# Fitting a helical minibinder to an archaeal rRNA-modifying enzyme

The site on this 16S rRNA aminocarboxypropyltransferase, from the Asgard group, posed a problem of mixed chemistry. Its loops and helices presented aromatic rings and prolines among charged side chains and exposed backbone, so a binder had to cover nonpolar surface without stranding polar groups.

Target sequence: MKESHSKQIPVYISNFKTCKPKICTAVRVLKFKKAKPITVGGIHSKFIVLTPFAEYALSPADKEMAVKNGLVGVDCSWNDIAGGRKALDKGTGRALPFLIAANPNNYGTPSKLSTLEALGAALYILGSEKQCLEILSLVSWGEEFFKINENYLKTYSKGKDSSEVIEIQKKIMDKLYSE

The starting binder had 69 residues in four helices: EDPFEIAERMKEAAKRGSPDIARELRRYLERSVEANGGSSRLRFVLERHLAYLLYEYGSPRIRRIFRRR

In silico complex, binder last:
Amino acid sequence: MKESHSKQIPVYISNFKTCKPKICTAVRVLKFKKAKPITVGGIHSKFIVLTPFAEYALSPADKEMAVKNGLVGVDCSWNDIAGGRKALDKGTGRALPFLIAANPNNYGTPSKLSTLEALGAALYILGSEKQCLEILSLVSWGEEFFKINENYLKTYSKGKDSSEVIEIQKKIMDKLYSE
Amino acid sequence: EDPFEIAERMKEAAKRGSPDIARELRRYLERSVEANGGSSRLRFVLERHLAYLLYEYGSPRIRRIFRRR
């Protein structure tokens, strides 16, 4: 049972009520029951909280904590630094390393991932390719996101901890800037 | 030093549209990291911001690095 059973990561989304429902990927993830809603007050210190304002990269070292407690996506933008930092204070903050958005509003843009893309990427790095692909299947451009980032995600998944993921990102960026 | 304040200064430089924006911003990033003891956490934050800024304000050639058809 233990050897043959892949544990699912509980997924939550916070701060989604300010989204426009028609275009908000957080609402879509909740609608199709791939995540549960959670208030900021419900986030405890052992939840893994995705925020672009974290100084630690998400890495495979976070898997056990995420499986036991949960992964929280916070639906906020770079323009809401104060809001993003408040969510960071509630749990164990992690930021995704460099990835490229495929959502229609930010196609091809580095680091401007939708909530759906961020959760999918995080699940992959945490070792759940199944949950990653399930979440990405909710939108027509989810397959494109995976194709664009597949090799990056595979390489980040080899990083044992935040420091190694950060080093992998540096190597990727050095290669990209050299040509 | 606050990584996001450094990132904001990089953004302002990028908006001015320097002819050699990629080299200028990479040099700024490296100097900032060096001035802060080679902090890998600072580099992590700044590298993500740099990629975004080069996409947003860089030349068409630089933008093609991030686009996939």
């Amino acid at each position: 049972m233990k050897e043959s059973h892949s544990k699912q990561i509980p997924v939550y989304i916070s701060n989604f009520k300010t989204c426009k429902p028609k275009i908000c990927t957080a609402v879509r993830v909740l609608k199709f029951k791939k995540a549960k809603p959670i208030t900021v007050g419900g986030i405890h210190s052992k939840f893994i909280v995705l925020t672009p304002f974290a100084e630690y990269a998400l890495s495979p070292a976070d898997k056990e904590m995420a499986v036991k407690n949960g992964l929280v996506g916070v639906d906020c933008s770079w323009n809401d630094i104060a809001g993003g930092r408040k969510a960071l204070d509630k749990g164990t903050g992690r930021a995704l390393p460099f990835l490229i958005a495929a959502n229609p509003n930010n196609y091809g843009t580095p680091s401007k991932l939708s909530t759906l893309e961020a959760l999918g990427a995080a699940l992959y790095i945490l070792g759940s390719e199944k949950q990653c692909l399930e979440i990405l299947s909710l939108v027509s451009w989810g397959e494109e996101f995976f194709k664009i980032n597949e090799n990056y995600l595979k390489t980040y998944s080899k990083g044992k901890d935040s420091s190694e993921v950060i080093e992998i990102q540096k190597k990727i960026m050095d290669k990209l800037y050299s040509e | 030093e606050d990584p996001f304040e450094i990132a904001e200064r990089m953004k302002e430089a990028a908006k001015r549209g320097s002819p050699d924006i990629a080299r200028e911003l990479r040099r700024y990033l490296e100097r900032s990291v060096e001035a802060n003891g080679g902090s890998s956490r600072l580099r992590f934050v700044l590298e993500r911001h740099l990629a975004y800024l080069l996409y947003e304000y860089g030349s068409p050639r630089i933008r093609r690095i991030f686009r996939r058809r």

All structures and changes in binding described here were computed, and none was checked by experiment. Each variant was made by editing the best binder so far, called the reference, and was compared with it.

## 1. D2→W + F44→Y + E47→L

Binder D2 formed a salt bridge with target R85, while F44 lay against target E55, Y56, A57, A95, P97, I166 and Q169. Binder E47 sat near the like charge of target D174. The combination was predicted to be strongly deleterious. No reliable pose emerged, so the damage could not be traced to any one edit.

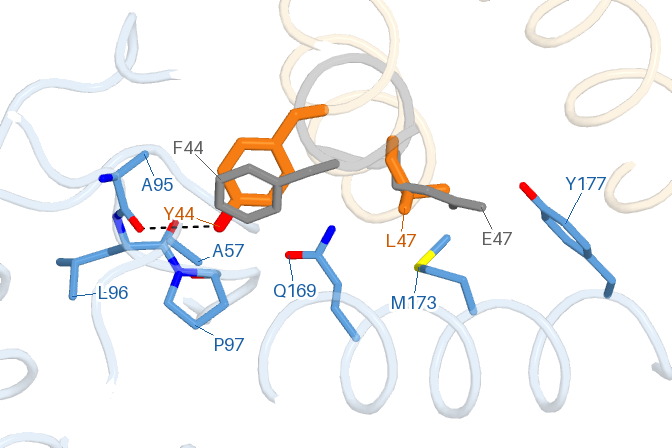
F44→Y and E47→L near target A95, P97, Q169 and M173, with old side chains gray, new ones orange and target residues blue. Here and below, any dashes link polar atoms that lie close in one sampled model; a bond that most other predictions lack is treated as absent in the text.

## 2. F44→I + A51→V + F66→L

Besides the broad contacts of F44, these edits involved binder A51 and F66, both resting on target F98 and P110. The variant scored far below the reference and could not be placed with confidence. All the replacements were hydrophobic, suggesting that shape mattered as well.

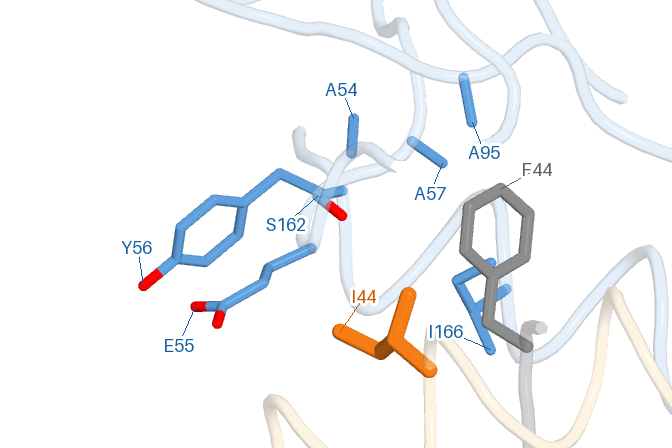
F44→I among target E55, Y56, A57, A95 and I166.

## 3. P3→K

Binder P3, in the first helix, only grazed target E55. With lysine there, the modelled interaction got stronger, and this became the reference. K3 formed a salt bridge with E55 and a hydrogen bond to the target's F53 backbone, which apparently outweighed the loss of binder R43's contact with target K170.

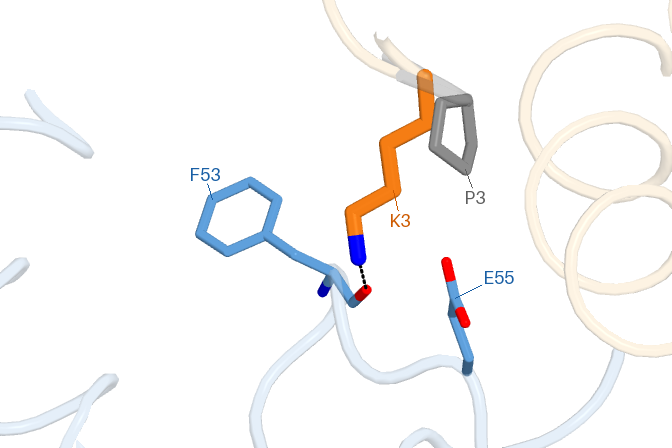
P3→K beside target F53 and E55.

## 4. A22→F

Binder A22, in the second helix, had no lasting contact with the target. The edit was predicted to boost binding and was carried forward. F22 reached target Y177, which binder I65 and F66 now also touched. The added ring probably completed a nonpolar cluster around the tyrosine.

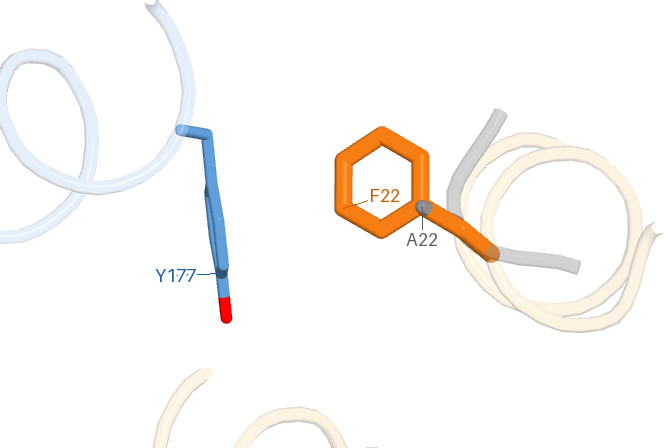
A22→F next to target Y177.

## 5. I65→D

From the fourth helix, binder I65 leaned on target L176 and Y177. The modelled interface deteriorated sharply. Aspartate kept no stable contact, presumably because a short, charged side chain favors water over a nonpolar patch.

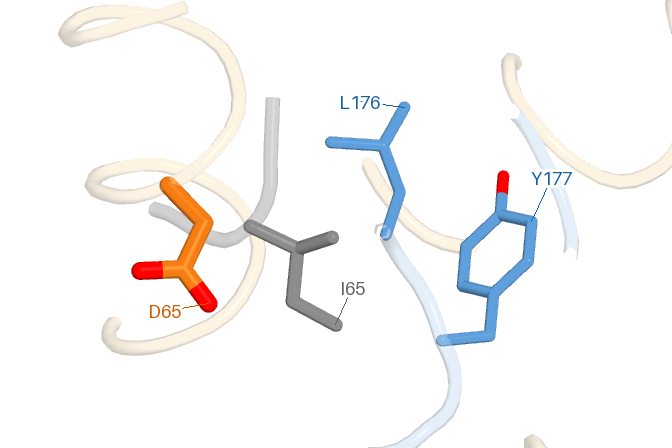
I65→D opposite target L176 and Y177.

## 6. R61→E

Binder R61, also in the fourth helix, did not consistently touch the target. Reversing its charge was predicted to be neutral, and the edit was not kept. E61 stayed clear of the target too, and a new salt bridge between binder R68 and target E179 brought no evident benefit.

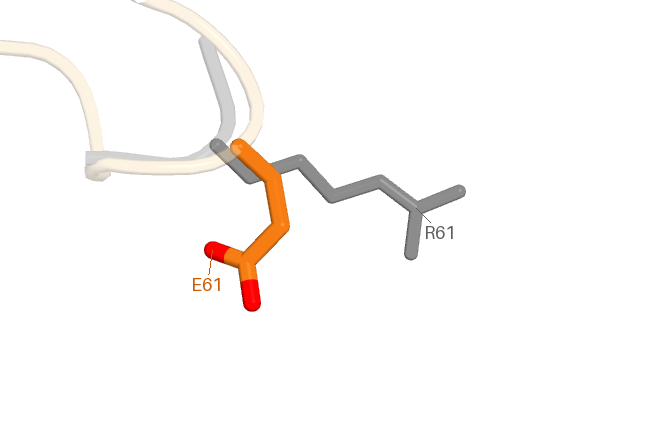
R61→E, with no target residue near enough to show.

## 7. E47→P

In the reference, binder E47 brushed target Q169, M173 and Y177. Proline was predicted to diminish binding severely, and no trustworthy pose was found. Lacking a backbone NH, it may have distorted the third helix, which supplied much of the interface.

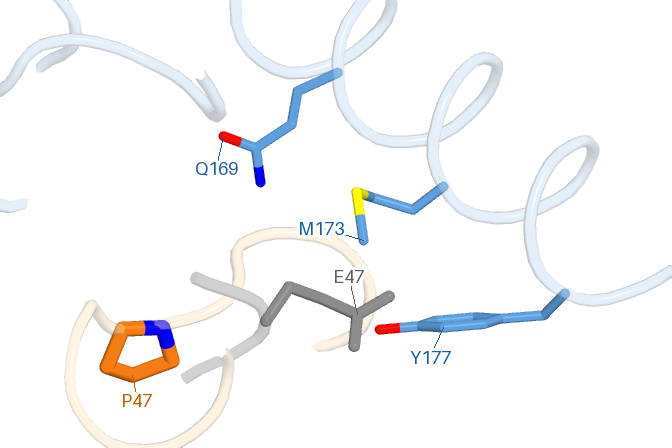
E47→P near target Q169, M173 and Y177, with the variant superimposed on the earlier design's pose.

## 8. A51→I

The methyl group of binder A51 sat against target F98 and P110. With isoleucine, the modelled interaction became much weaker. I51 touched F98 and target M173 but not P110, while binder F44 and R48 both lost target P97. Despite some new contacts nearby, the extra bulk seems to have pushed the helix out of its seat.

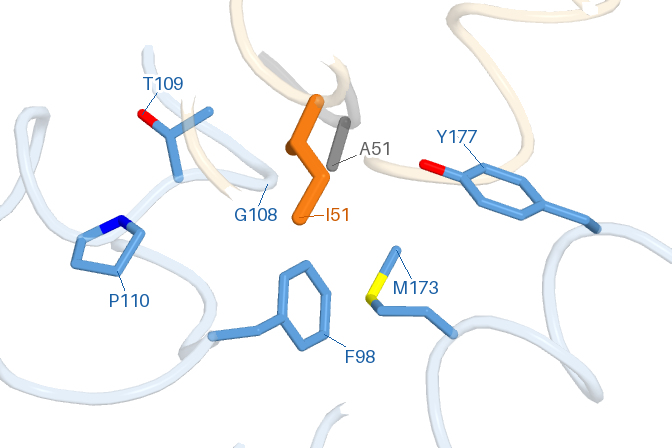
A51→I among target F98, P110, M173 and Y177.

## 9. R48→T

Binder R48 hydrogen-bonded to the backbone of target P52 and lay along P97, F98 and Q169. The variant scored level with the reference and was set aside. T48 retained P97 and gained a backbone hydrogen bond with target S111, so the arginine's long reach appeared dispensable.

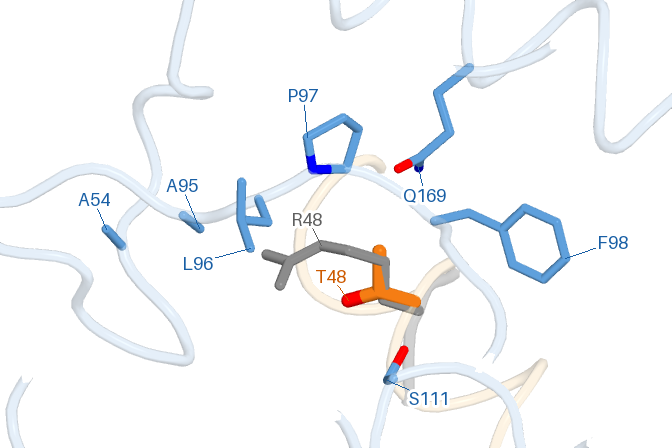
R48→T near target P97, F98, S111 and Q169.

## 10. F66→Q

The ring of binder F66 spanned target F98, P110 and Y177. Its replacement was predicted to be highly deleterious. Q66 touched and hydrogen-bonded to Y177 but left F98 and P110, and binder I65 lost Y177. The polar bond was probably poor compensation for that nonpolar packing.

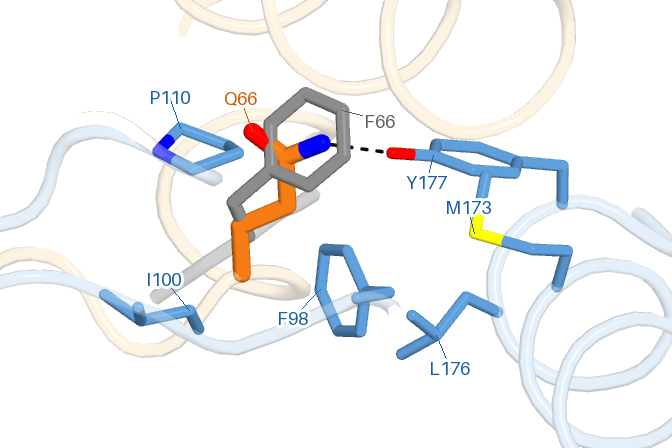
F66→Q among target F98, P110, L176 and Y177.

## 11. A51→V

This edit put a smaller branched residue where binder A51 met target F98 and P110. The modelled interface deteriorated markedly. V51 kept both partners and added target M173, but binder R48 lost target P97 and F98, and binder Y52 lost target T109. A new salt bridge from binder E56 to target K112 did not rescue it. Even valine seemed too large.

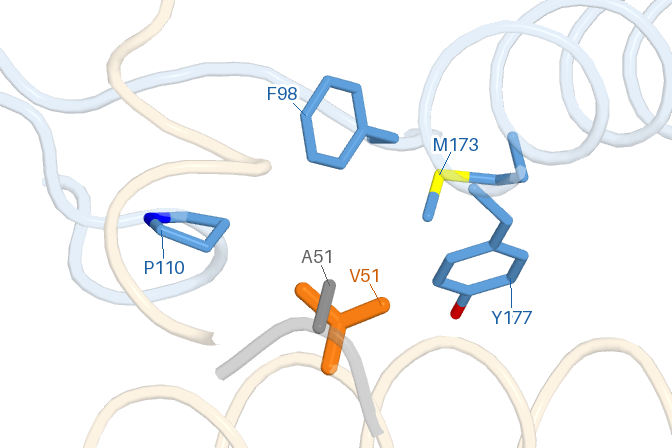
A51→V beside target F98, P110 and M173.

## 12. R48→Q + L50→K + F66→Q

Binder R48 contacted target P52, P97, F98 and Q169, L50 skimmed target Y177, and F66 bridged F98, P110 and Y177. Together the edits scored far below the reference, leaving no dependable pose. F66→Q had been very damaging alone and could account for this, so little was learned about the other two.

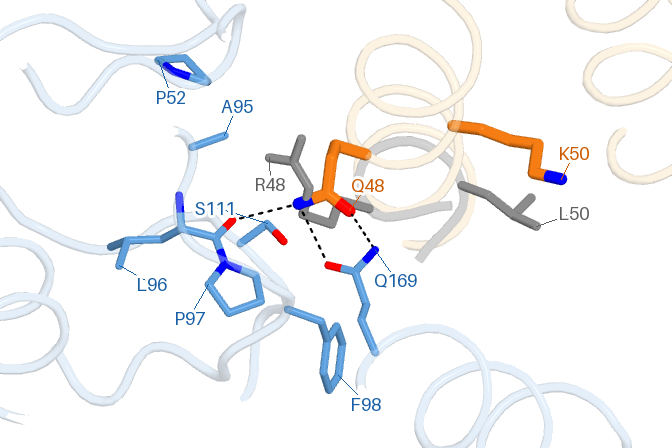
R48→Q and L50→K, with target P52, P97, F98 and Q169.

## 13. F66→L

Here leucine replaced the binder ring that lay on target F98, P110 and Y177. Predicted binding fell steeply. L66 reached only P110, and binder I65 again lost Y177. Taken with the glutamine result, this suggested that the position needed the breadth of a ring as well as nonpolar character.

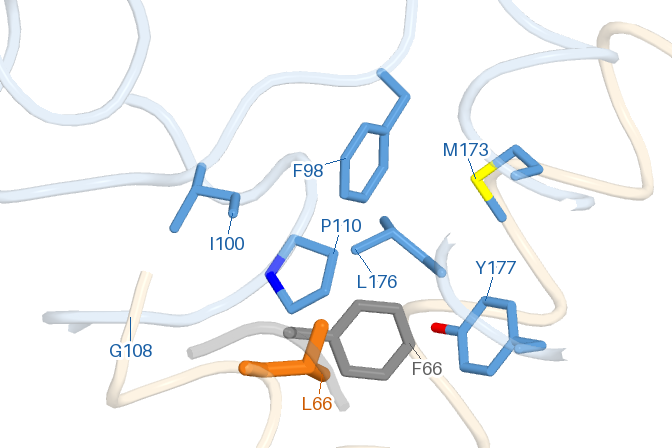
F66→L near target F98, P110 and Y177.

## 14. A7→L + K11→R + V45→L

Binder A7 had no persistent target contact, K11 just reached target N79, and V45 rested on target E55. The set was predicted to be beneficial and became the reference. L7 packed against target F53, W78 and I81, and L45 against F53, E55 and W78, while R11 remained marginal. Binder Y52 also gained W78. The leucines plausibly filled space around the target's aromatic rings, although no edit was tested separately.

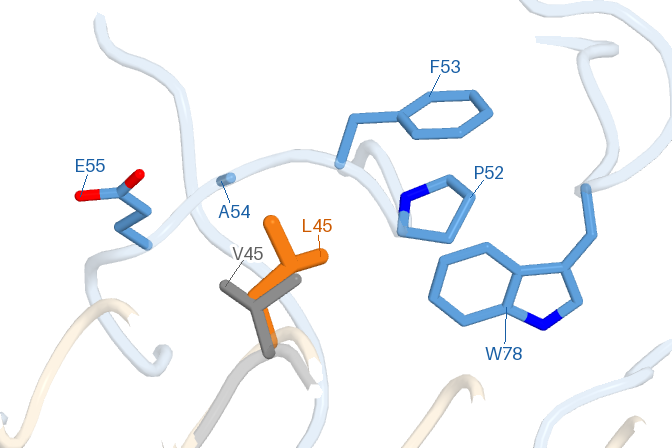
V45→L beside target F53, E55 and W78.

## 15. A51→K

Binder A51, still seated on target F98 and P110, received a long, charged side chain. The modelled interaction weakened greatly. K51 lay against target M173 and Y177 instead, binder F22 lost Y177, and binder R48 lost target P97 and Q169. As with isoleucine and valine, crowding was the likely cause, perhaps compounded by the charge.

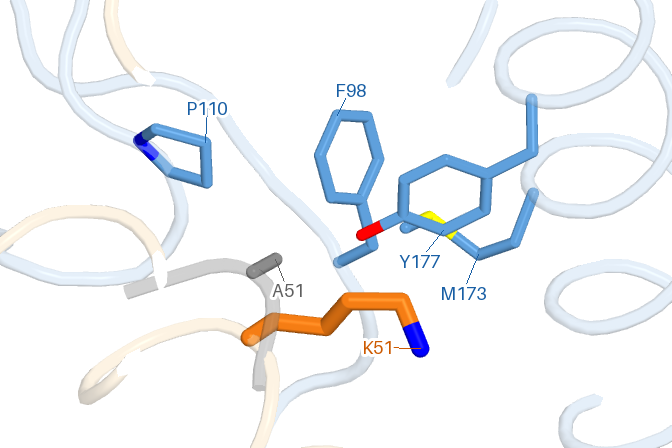
A51→K among target F98, P110, M173 and Y177.

## 16. H49→E

Binder H49 lay against target W78. Predicted binding was essentially unchanged, and the reference stood. E49 made no lasting contact, and binder L7 lost target W78 and I81. Binder K3 also lost its salt bridge, but R11 gained I81 and a hydrogen bond to the W78 backbone. These shifts may have offset one another.

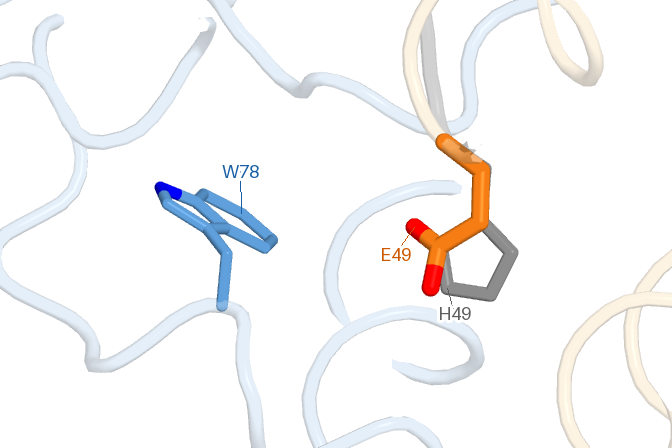
H49→E next to target W78.

## What this target wants from a binder

The best design was variant 14, carrying P3→K + A7→L + K11→R + A22→F + V45→L. It scored far above the start, with a confidently modelled interface.

Final sequence: EDKFEILERMREAAKRGSPDIFRELRRYLERSVEANGGSSRLRFLLERHLAYLLYEYGSPRIRRIFRRR

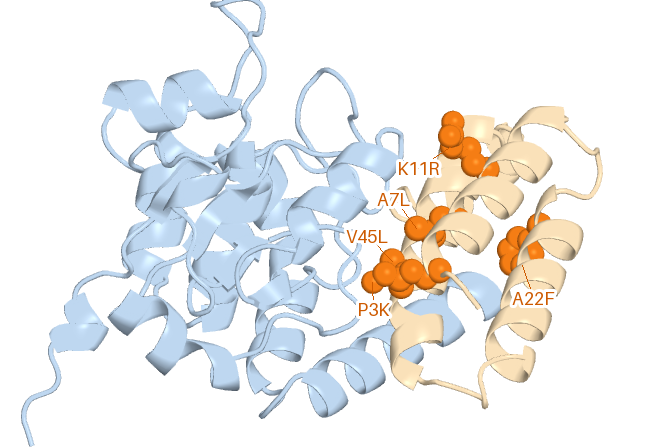
The final complex, with the target pale blue, the binder pale orange and side chains changed from the start as orange spheres.

The predictions favored close nonpolar packing around target F98, P110, L176 and Y177. On the binder, that meant a small alanine at 51, phenylalanines at 22 and 66, and a hydrophobic residue at 65. They also favored lysine at binder position 3, facing target E55, and, as part of a joint change, leucines at 7 and 45 against target F53 and W78. Binder F44 was extensively packed, but was only changed alongside other edits, so its requirements remained uncertain.

Binder positions 48, 49 and 61 each tolerated the single substitution tried there. The models argued against added bulk at 51, an acid at 65, giving up the ring at 66, and proline at 47 within the main contact helix.